The target is the PTS transporter subunit EIIA from a Gammaproteobacteria bacterium.

Target sequence: MRTKASSPEPEAREDAAVSLDGILDPDRVLCDVHASSKKHALDMLSEVLASGEQPLQKLEVFNCLVSRERLGSTAIGSAVAIPHARIDQVSDLRAAFVRFDKPVAFDAADGQPVRFLFGLLVPPGDEQMHLRMLSTIARMLSRDLFRDSLLEAPDADALYEILVNFDPSDTGDDAPDHS

Starting binder sequence: SDEEELGKLRFLVADSAFINLFKFFVTGDPKYAKETMDLFREALNKYLEKKASKESIKILIDMMIDFLEKFRDLSKDEELKKEIDELIEELKKY

Co-folded model of the target and the binder:
């Protein structure tokens, strides 16, 4: 008997959205990609994010990602960048992942060029959930052993499996090396 | 509208603070904490200038204190911790 439906709205529950399976499509995971510059990398990422099911205008995605990046590089260190932008035309979080064949300069905080790019398009609303998803992605990619497994992955299918099987409840002690 | 613009500002501020928190975690460079503190002061000034509601100011303040506590916990610099604590105490007056 469910007479106590006065509980909070389900979509307002701040689910951790911790599984990438719901936001990362296998067709949006690429490995051994070549990019000649930060701008080229964002352009390629925009194409991946805009194409496929529920397509977007690539140029609009690119402009939004560049506009966000101009506020401060999303290269957080340890060869990782998490370019992201709010896009009114998406109804759900949409992600893409790229492993480069060679590191790309991204104005990273630690001066390291970027090997991994995790792109995220964010729908309007629920800012707290979006920040928690960004936090989950950044923590996942900050783990040395996790990044080692991404480097060792033989192809895009293996990369996808590693990413979607990450358990965000794992607190992990493998913090980035400061030295 | 002003309320819509203030909401967009709060999102941008939170997003920038988040990125700076991770840059601070990775590098230990106090400039990322200080940039965030400056950003927070500017955002609060904008809310006050636009005469934001008490509810909107409280939402902004609560978000900013939450980030500042994280920066303080990560800091190895006692002078930086003191600066962070001073801003937290100032924000609590609102």
């Amino acid at each position: 008997m469910r007479t106590k439906a006065s509980s909070p709205e389900p979509e307002a529950r701040e689910d951790a959205a911790v599984s990438l399976d719901g936001i990362l499509d296998p067709d949006r995971v690429l490995c051994d990609v070549h990019a000649s510059s930060k701008k080229h990398a964002l352009d390629m990422l925009s194409e991946v994010l805009a194409s496929g099911e529920q397509p977007l205008q690539k140029l609009e995605v690119f402009n939004c990602l560049v506009s966000r990046e101009r506020l401060g590089s999303t290269a957080i260190g340890s060869a990782v960048a998490i370019p992201h932008a709010r896009i009114d035309q998406v109804s759900d979080l949409r992600a893409a992942f790229v492993r480069f064949d060679k590191p790309v300069a991204f104005d990273a905080a630690d001066g390291q060029p970027v090997r991994f790019l995790f792109g995220l398009l964010v729908p309007p609303g629920d800012e707290q959930m979006h920040l928690r998803m960004l936090s989950t992605i950044a923590r996942m990619l900050s783990r040395d052993l996790f990044r080692d497994s991404l480097l060792e992955a033989p192809d895009a299918d293996a990369l996808y499996e590693i990413l979607v099987n990450f358990d965000p409840s794992d607190t992990g002690d493998d913090a980035p090396d400061h030295s | 509208s002003d309320e819509e613009e203030l909401g967009k500002l709060r999102f941008l501020v939170a997003d920038s603070a988040f990125i700076n928190l991770f840059k601070f975690f990775v590098t230990g460079d106090p400039k990322y904490a200080k940039e965030t503190m400056d950003l927070f002061r500017e955002a609060l000034n904008k809310y006050l200038e636009k005469k934001a509601s008490k509810e909107s100011i409280k939402i902004l303040i609560d978000m900013m204190i939450d980030f500042l506590e994280k920066f303080r916990d990560l800091s190895k610099d006692e002078e930086l911790k003191k600066e962070i604590d001073e801003l937290i105490e100032e924000l609590k007056k609102y």

All structures and binding effects described here are computed predictions, and none has been measured in an experiment.

## Variant 1

Problem: In the starting binder, R10 forms a salt bridge with target E127, F18 touches target L134 and S135, and F22 touches target I76, A138 and R139. What do R10F, F18I and F22Y do?

Solution: Predicted affinity rises sharply, making this the running best. The binder shifts, and F10 has no steady partner, but I18 adds target L131 and Y22 adds target S142. Binder F11 and I19 also gain hydrophobic contacts, so the first helix probably fits more closely, though no single change can be credited.

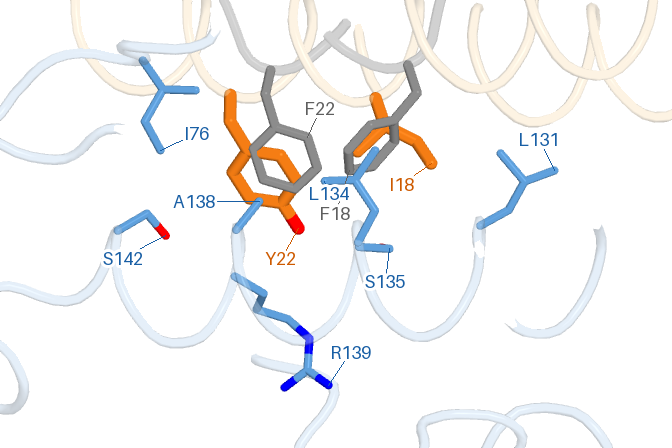
F22Y and F18I near target I76, L131, L134 and S142, with old side chains gray, new ones orange and target residues blue. In every panel, a dashed line is a polar contact in that particular model; the text counts only contacts that most of the models share.

## Variant 2

Problem: Binder K23 hydrogen-bonds to the backbone of target S73 and touches target I76 and A109. Binder F24 grazes target H178, and Y32 meets target A109. How do K23I, F24T and Y32F fare?

Solution: The variant comes out behind in the prediction. In a shifted pose, F32 keeps target A109, T24 has no steady contact, and I23 retains only target I76. Losing lysine's hydrogen bond may contribute.

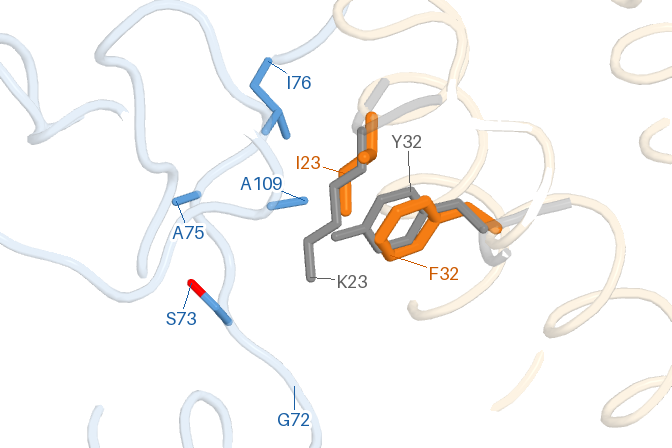
K23I and Y32F beside target S73, I76 and A109.

## Variant 3

Problem: Binder K23 bonds to target S73, V26 touches target G77, and T27 touches target A109 and D110. What follows from K23M, V26I and T27V?

Solution: Predicted affinity falls steeply, and the binder cannot be placed reliably. These target loops may prefer polar partners, but there are no dependable contacts to confirm that.

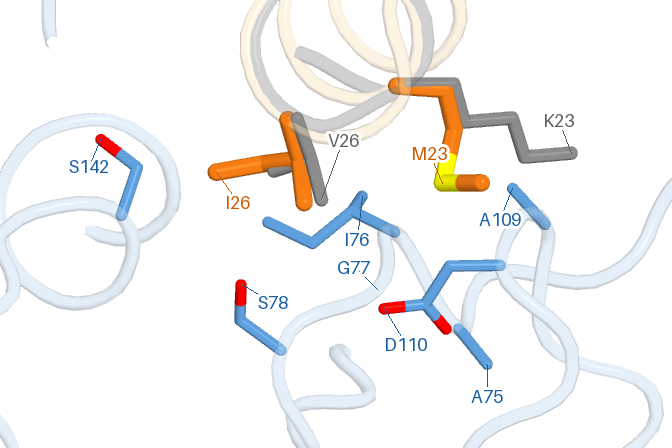
K23M and V26I overlaid on the earlier pose, near target I76, G77 and A109.

## Variant 4

Problem: Binder F11 lies against target E127, Q128 and L131, K23 bonds to target S73, and F24 grazes target H178. What happens with F11M, K23A and F24M?

Solution: The changes are predicted to impair binding severely. The binder shifts, M11 exchanges target Q128 for H130, and A23 reaches only target I76. Both the missing ring at position 11 and the lost hydrogen bond could be responsible.

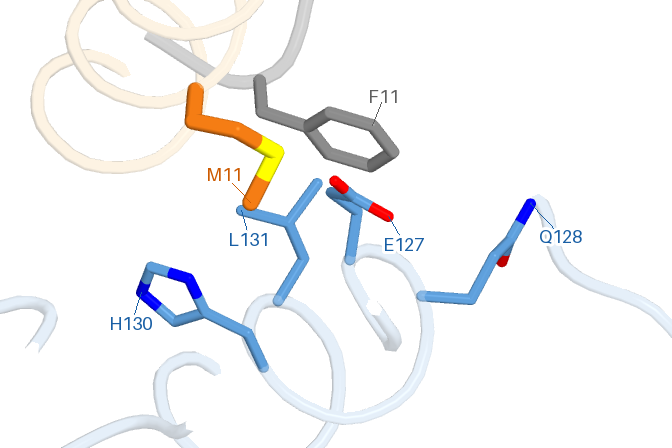
F11M among target E127, Q128, H130 and L131.

## Variant 5

Problem: Binder D15 makes a salt bridge with target R68 and hydrogen bonds with target H84 and H130. What does D15A do alone?

Solution: Predicted affinity rises, and D15A joins the running best. A15 only brushes target H84, L131 and L134, but the pose shifts so that F10 meets target E127 and L131, and F11 reaches target V122. Stripping water from a carboxylate in this partly hydrophobic spot may cost more than its polar bonds repay.

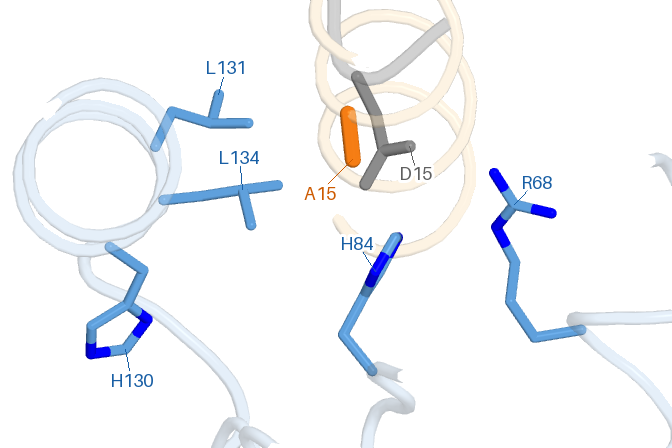
D15A with target R68, H84, H130, L131 and L134.

## Variant 6

Problem: Binder Y22 touches target I76, A138, R139, S142 and P176, and hydrogen-bonds to the R139 backbone. Binder L21 meets target P176, and T27 meets target A109 and D110. How do L21V, Y22V and T27F compare?

Solution: They come out far behind in the prediction. V22 keeps only target I76, and V21 loses its partner. F27 adds target I76 and G77, apparently too little to offset the shorter side chains.

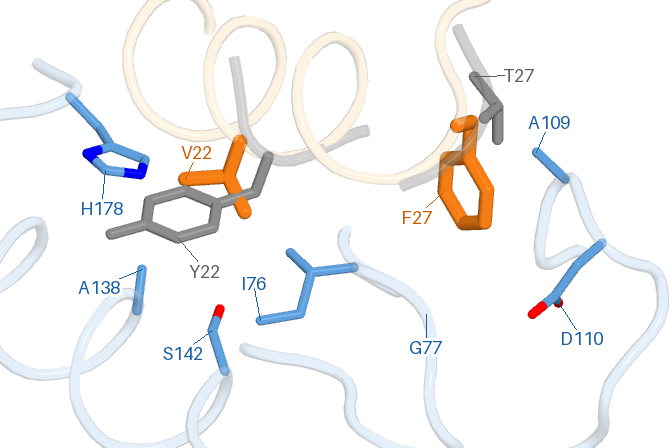
Y22V and T27F near target I76, G77, A109 and A138.

## Variant 7

Problem: Binder F25 rests on target D174, A175 and P176. Does F25M matter?

Solution: Predicted affinity is about the same, so the running best keeps F25. M25 touches only target A175, and binder L21 loses target P176. This suggests that these contacts with the target's tail contribute little.

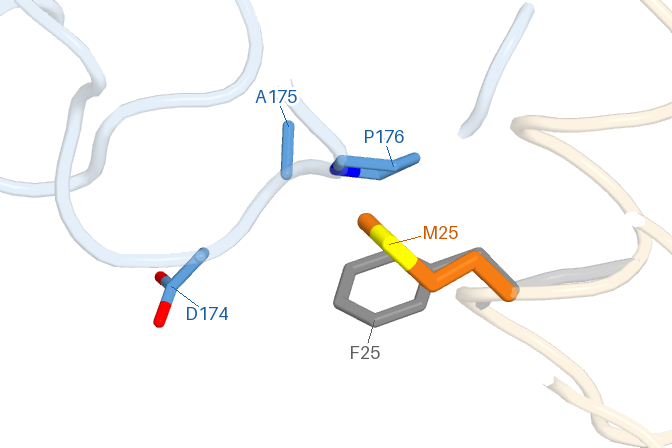
F25M beside target D174, A175 and P176.

## Variant 8

Problem: Binder A15 brushes target H84, while Y22 and K23 bond to the target backbone at R139 and S73. What comes of A15D, Y22E and K23Q?

Solution: Predicted affinity falls sharply, and no reliable pose emerges. The variant restores the less favored aspartate and puts a charge where a ring covered target I76 and A138, both plausible penalties.

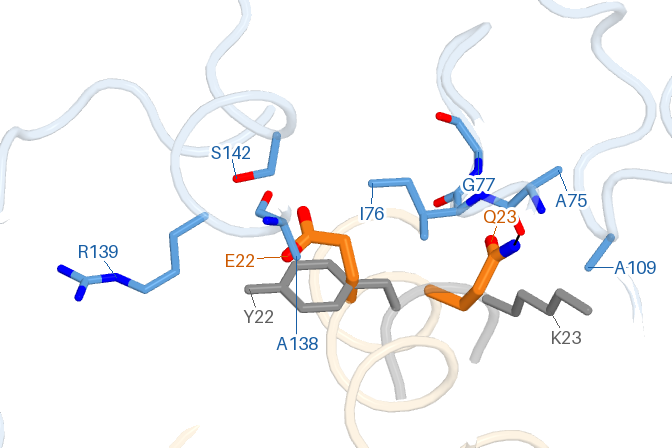
Y22E and K23Q with target I76, A109, A138 and R139.

## Variant 9

Problem: Binder F10 touches target E127 and L131, A15 brushes target H84, and Y22 bonds to target R139. What if F10R, A15D and Y22F restore the starting residues?

Solution: This is predicted to impair binding. R10 finds no steady partner, D15 regains its polar bonds, and F22 lacks the backbone bond and target S142 and P176. Given variant 5, aspartate probably explains part of the loss.

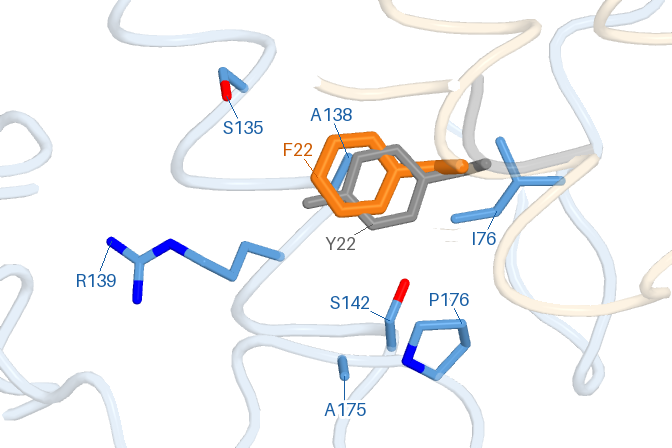
Y22F near target I76, A138, R139 and S142.

## Variant 10

Problem: Binder E4 grazes target R86, A14 touches target L131, and Y22 covers target I76 and A138. Where do E4M, A14S and Y22E lead?

Solution: The variant lands far behind in the prediction, without a trustworthy pose. It shares Y22E with variant 8, which casts suspicion on placing glutamate against this nonpolar patch.

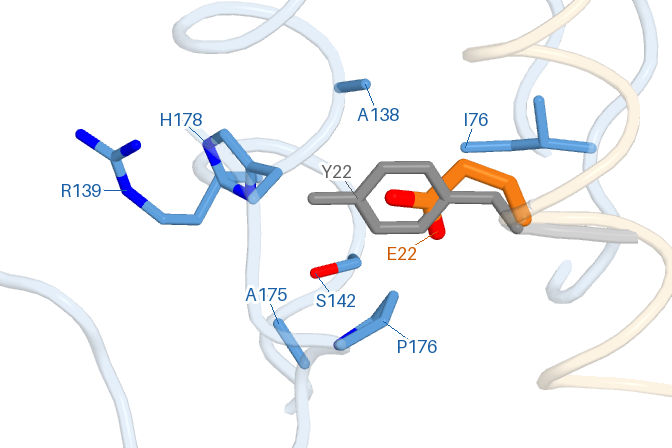
Y22E overlaid on the earlier pose, near target I76, A138 and R139.

## Variant 11

Problem: Binder Y22 and K23 both bond to the target backbone, and I59 grazes target Q128. What is the effect of Y22M, K23R and I59V?

Solution: Predicted affinity falls a long way. R23 preserves lysine's contacts, and V59 has no steady partner. M22 keeps target I76, A138 and P176 but loses R139 and S142, making tyrosine's removal the likeliest cause.

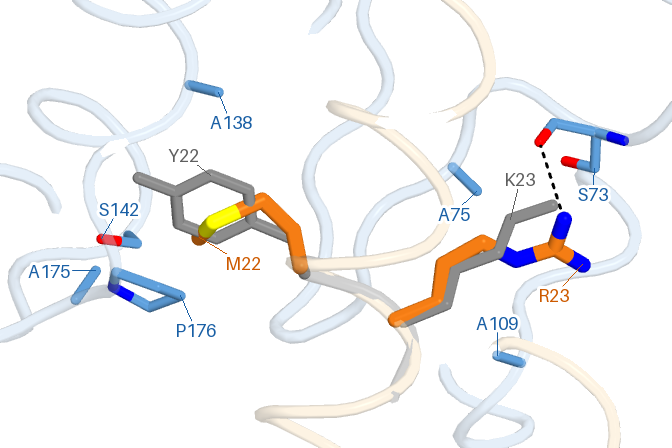
Y22M and K23R with target S73, A109, A138 and S142.

## Variant 12

Problem: Binder G7 grazes target R86 and E127, K23 bonds to target S73, and F25 lies on the target's tail. How do G7P, K23E and F25Y fare?

Solution: They come out behind in the prediction. The binder docks differently, with Y25 on target L71 and E23 forming a salt bridge with target R86, close to the like-charged target E127. Charge reversal, or proline within a helix, may disfavor the earlier arrangement.

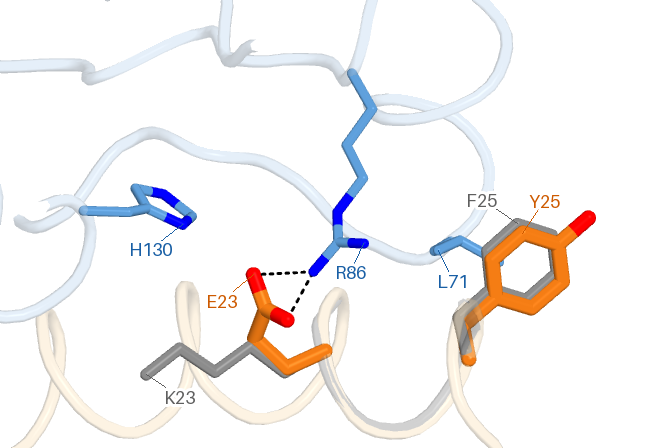
K23E and F25Y near target L71, R86 and H130, with the old binder overlaid on the new pose.

## Variant 13

Problem: Binder F11 sits against target V122, H130 and L131. Binder D66 grazes target S179, and K70 touches target D177 and H178. What do F11L, D66M and K70Q bring?

Solution: They are predicted to impair binding greatly, and the pose becomes uncertain. Leucine may fill the ring's site poorly, although no contacts are available to explain the result.

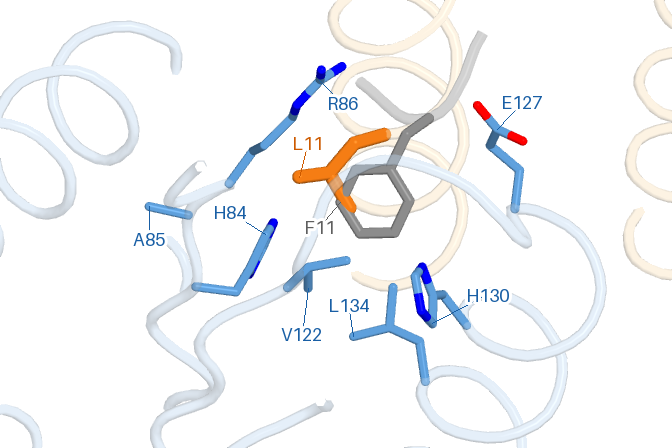
F11L among target H84, V122, E127 and H130.

## Variant 14

Problem: Binder A14 touches target L131, Y22 bonds to target R139, and D66 grazes target S179. What happens with A14S, Y22F and D66N?

Solution: Predicted affinity falls. S14 still touches target L131, and N66 has no steady contact. F22 keeps most of tyrosine's packing but loses target P176 and the backbone bond, suggesting that the hydroxyl is useful.

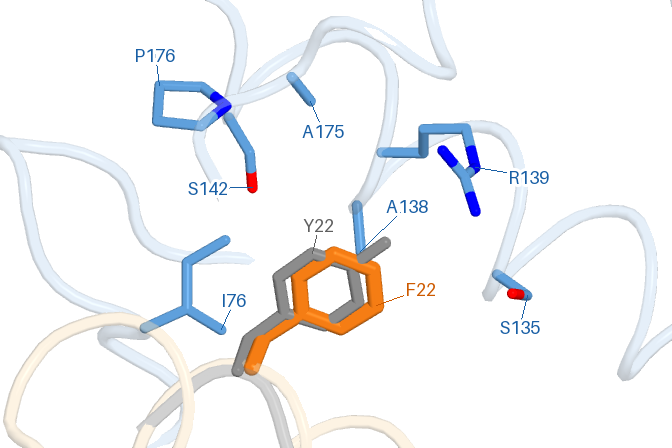
Y22F beside target I76, R139, S142 and P176.

## Variant 15

Problem: Binder K8 touches target R86, L12 touches target L71, and Y22 spans target I76 and A138. How do K8W, L12W and Y22G compare?

Solution: The variant is behind in the prediction. G22 barely reaches target I76. Both tryptophans keep the old partners and W12 adds target R68, which may explain why the loss is smaller than in the variants carrying V22 or M22.

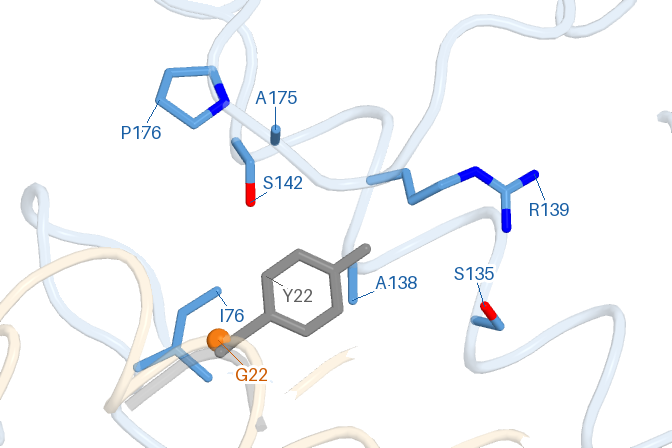
Y22G near target I76, A138, R139 and S142.

## Variant 16

Problem: Binder F11 touches target V122, H130 and L131, A15 brushes target H84, and K23 bonds to target S73. What results from F11I, A15T and K23R?

Solution: Predicted affinity falls steeply. T15 and R23 add hydrogen bonds to target H84 and A75, but the binder shifts. I11 touches only target E127, and Y22 loses target I76 and its backbone bond. The new bonds seem unable to replace that aromatic packing.

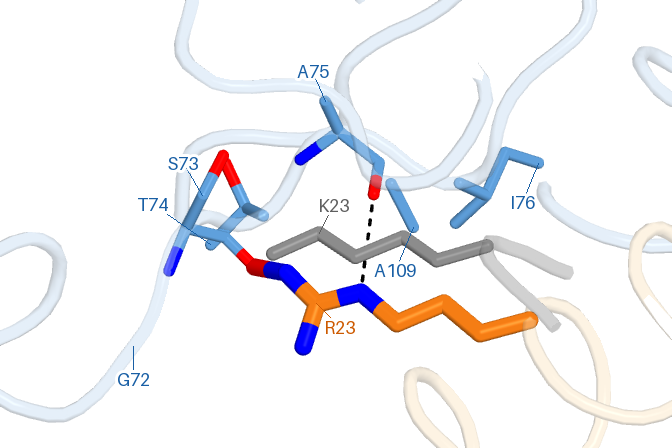
K23R beside target S73, A75, I76 and A109.

## Variant 17

Problem: Binder A14 touches target L131, S16 grazes target R68, and binder D73 has no steady target contact. What do A14G, S16T and D73N do?

Solution: They are predicted to improve binding, and all three enter the running best. G14 and T16 only brush the old partners, and N73 still has none. Binder F11 and A15 now press on target H84, perhaps because glycine allows a closer approach. Other contacts are lost, however, so the structure explains the gain only in part.

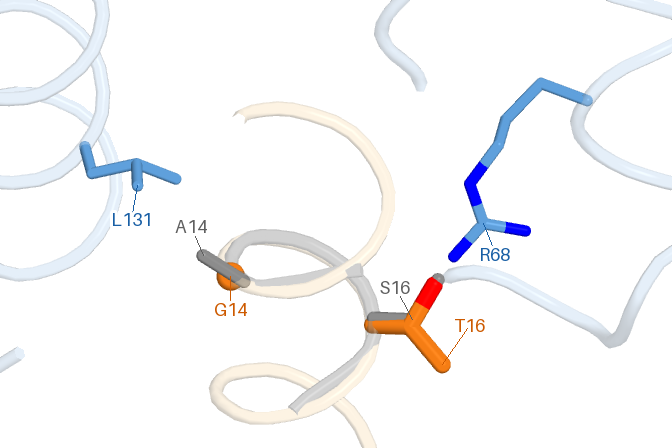
A14G and S16T with target R68 and L131.

## Variant 18

Problem: Binder V26 lightly touches target I76 and D110. What does V26M do?

Solution: The prediction is essentially level, and V26 stays. M26 lies against target G77 and D110, and binder K70 gains a salt bridge with target D177, while I19 loses target I76. The gains and losses may cancel.

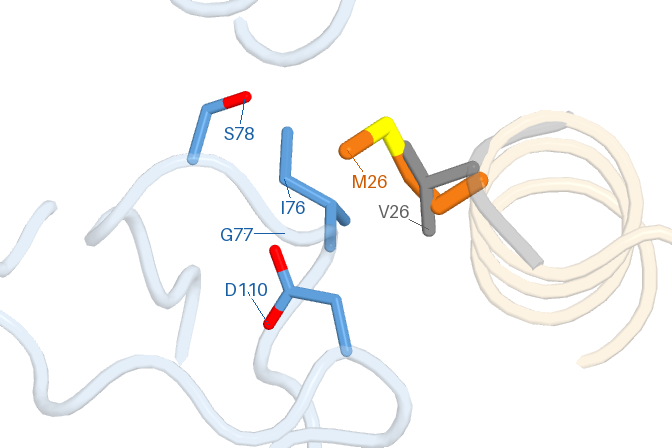
V26M near target I76, G77, S78 and D110.

## The final design

The best design overall is variant 17, far ahead of the start in the prediction. It carries R10F, A14G, D15A, S16T, F18I, F22Y and D73N, and its interface is modelled with confidence.

Final binder sequence: SDEEELGKLFFLVGATAIINLYKFFVTGDPKYAKETMDLFREALNKYLEKKASKESIKILIDMMIDFLEKFRNLSKDEELKKEIDELIEELKKY

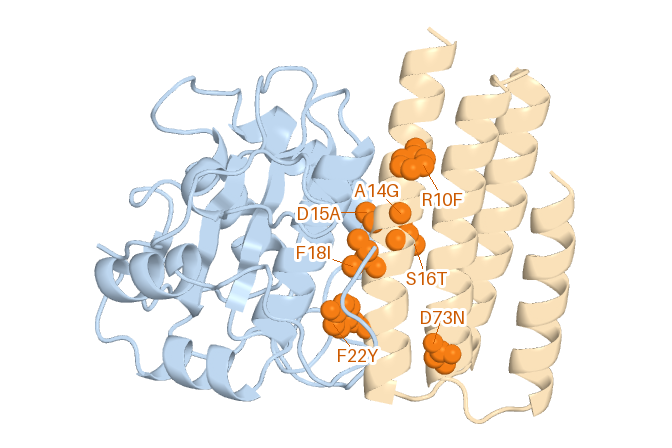
The whole final complex, with the target pale blue, the binder pale orange and side chains that differ from the start as orange spheres.

The predictions favor a binder whose first helix presents a largely hydrophobic face. F10, F11 and I18 gather around target L131, while I19 covers target T74, I76 and H84. Phenylalanine appears to suit position 11, since the variants with methionine, leucine or isoleucine there all come out far behind, though each carries other changes. At position 15, alanine is favored over aspartate, the only gain traced to a single change. Glycine at 14 and threonine at 16 are favored only as part of a group.

Further along the helix, the predictions favor tyrosine at 22 and lysine at 23, each combining packing with a hydrogen bond to the target backbone, at R139 and S73 respectively. Every variant that replaces either comes out behind, although neither is changed alone. Positions 25 and 26 are more tolerant, and each accepts methionine.

The predictions argue against acidic side chains at binder positions 15, 22 and 23, against removing the rings at 11 and 22, and against adding polar bonds at the expense of close hydrophobic packing.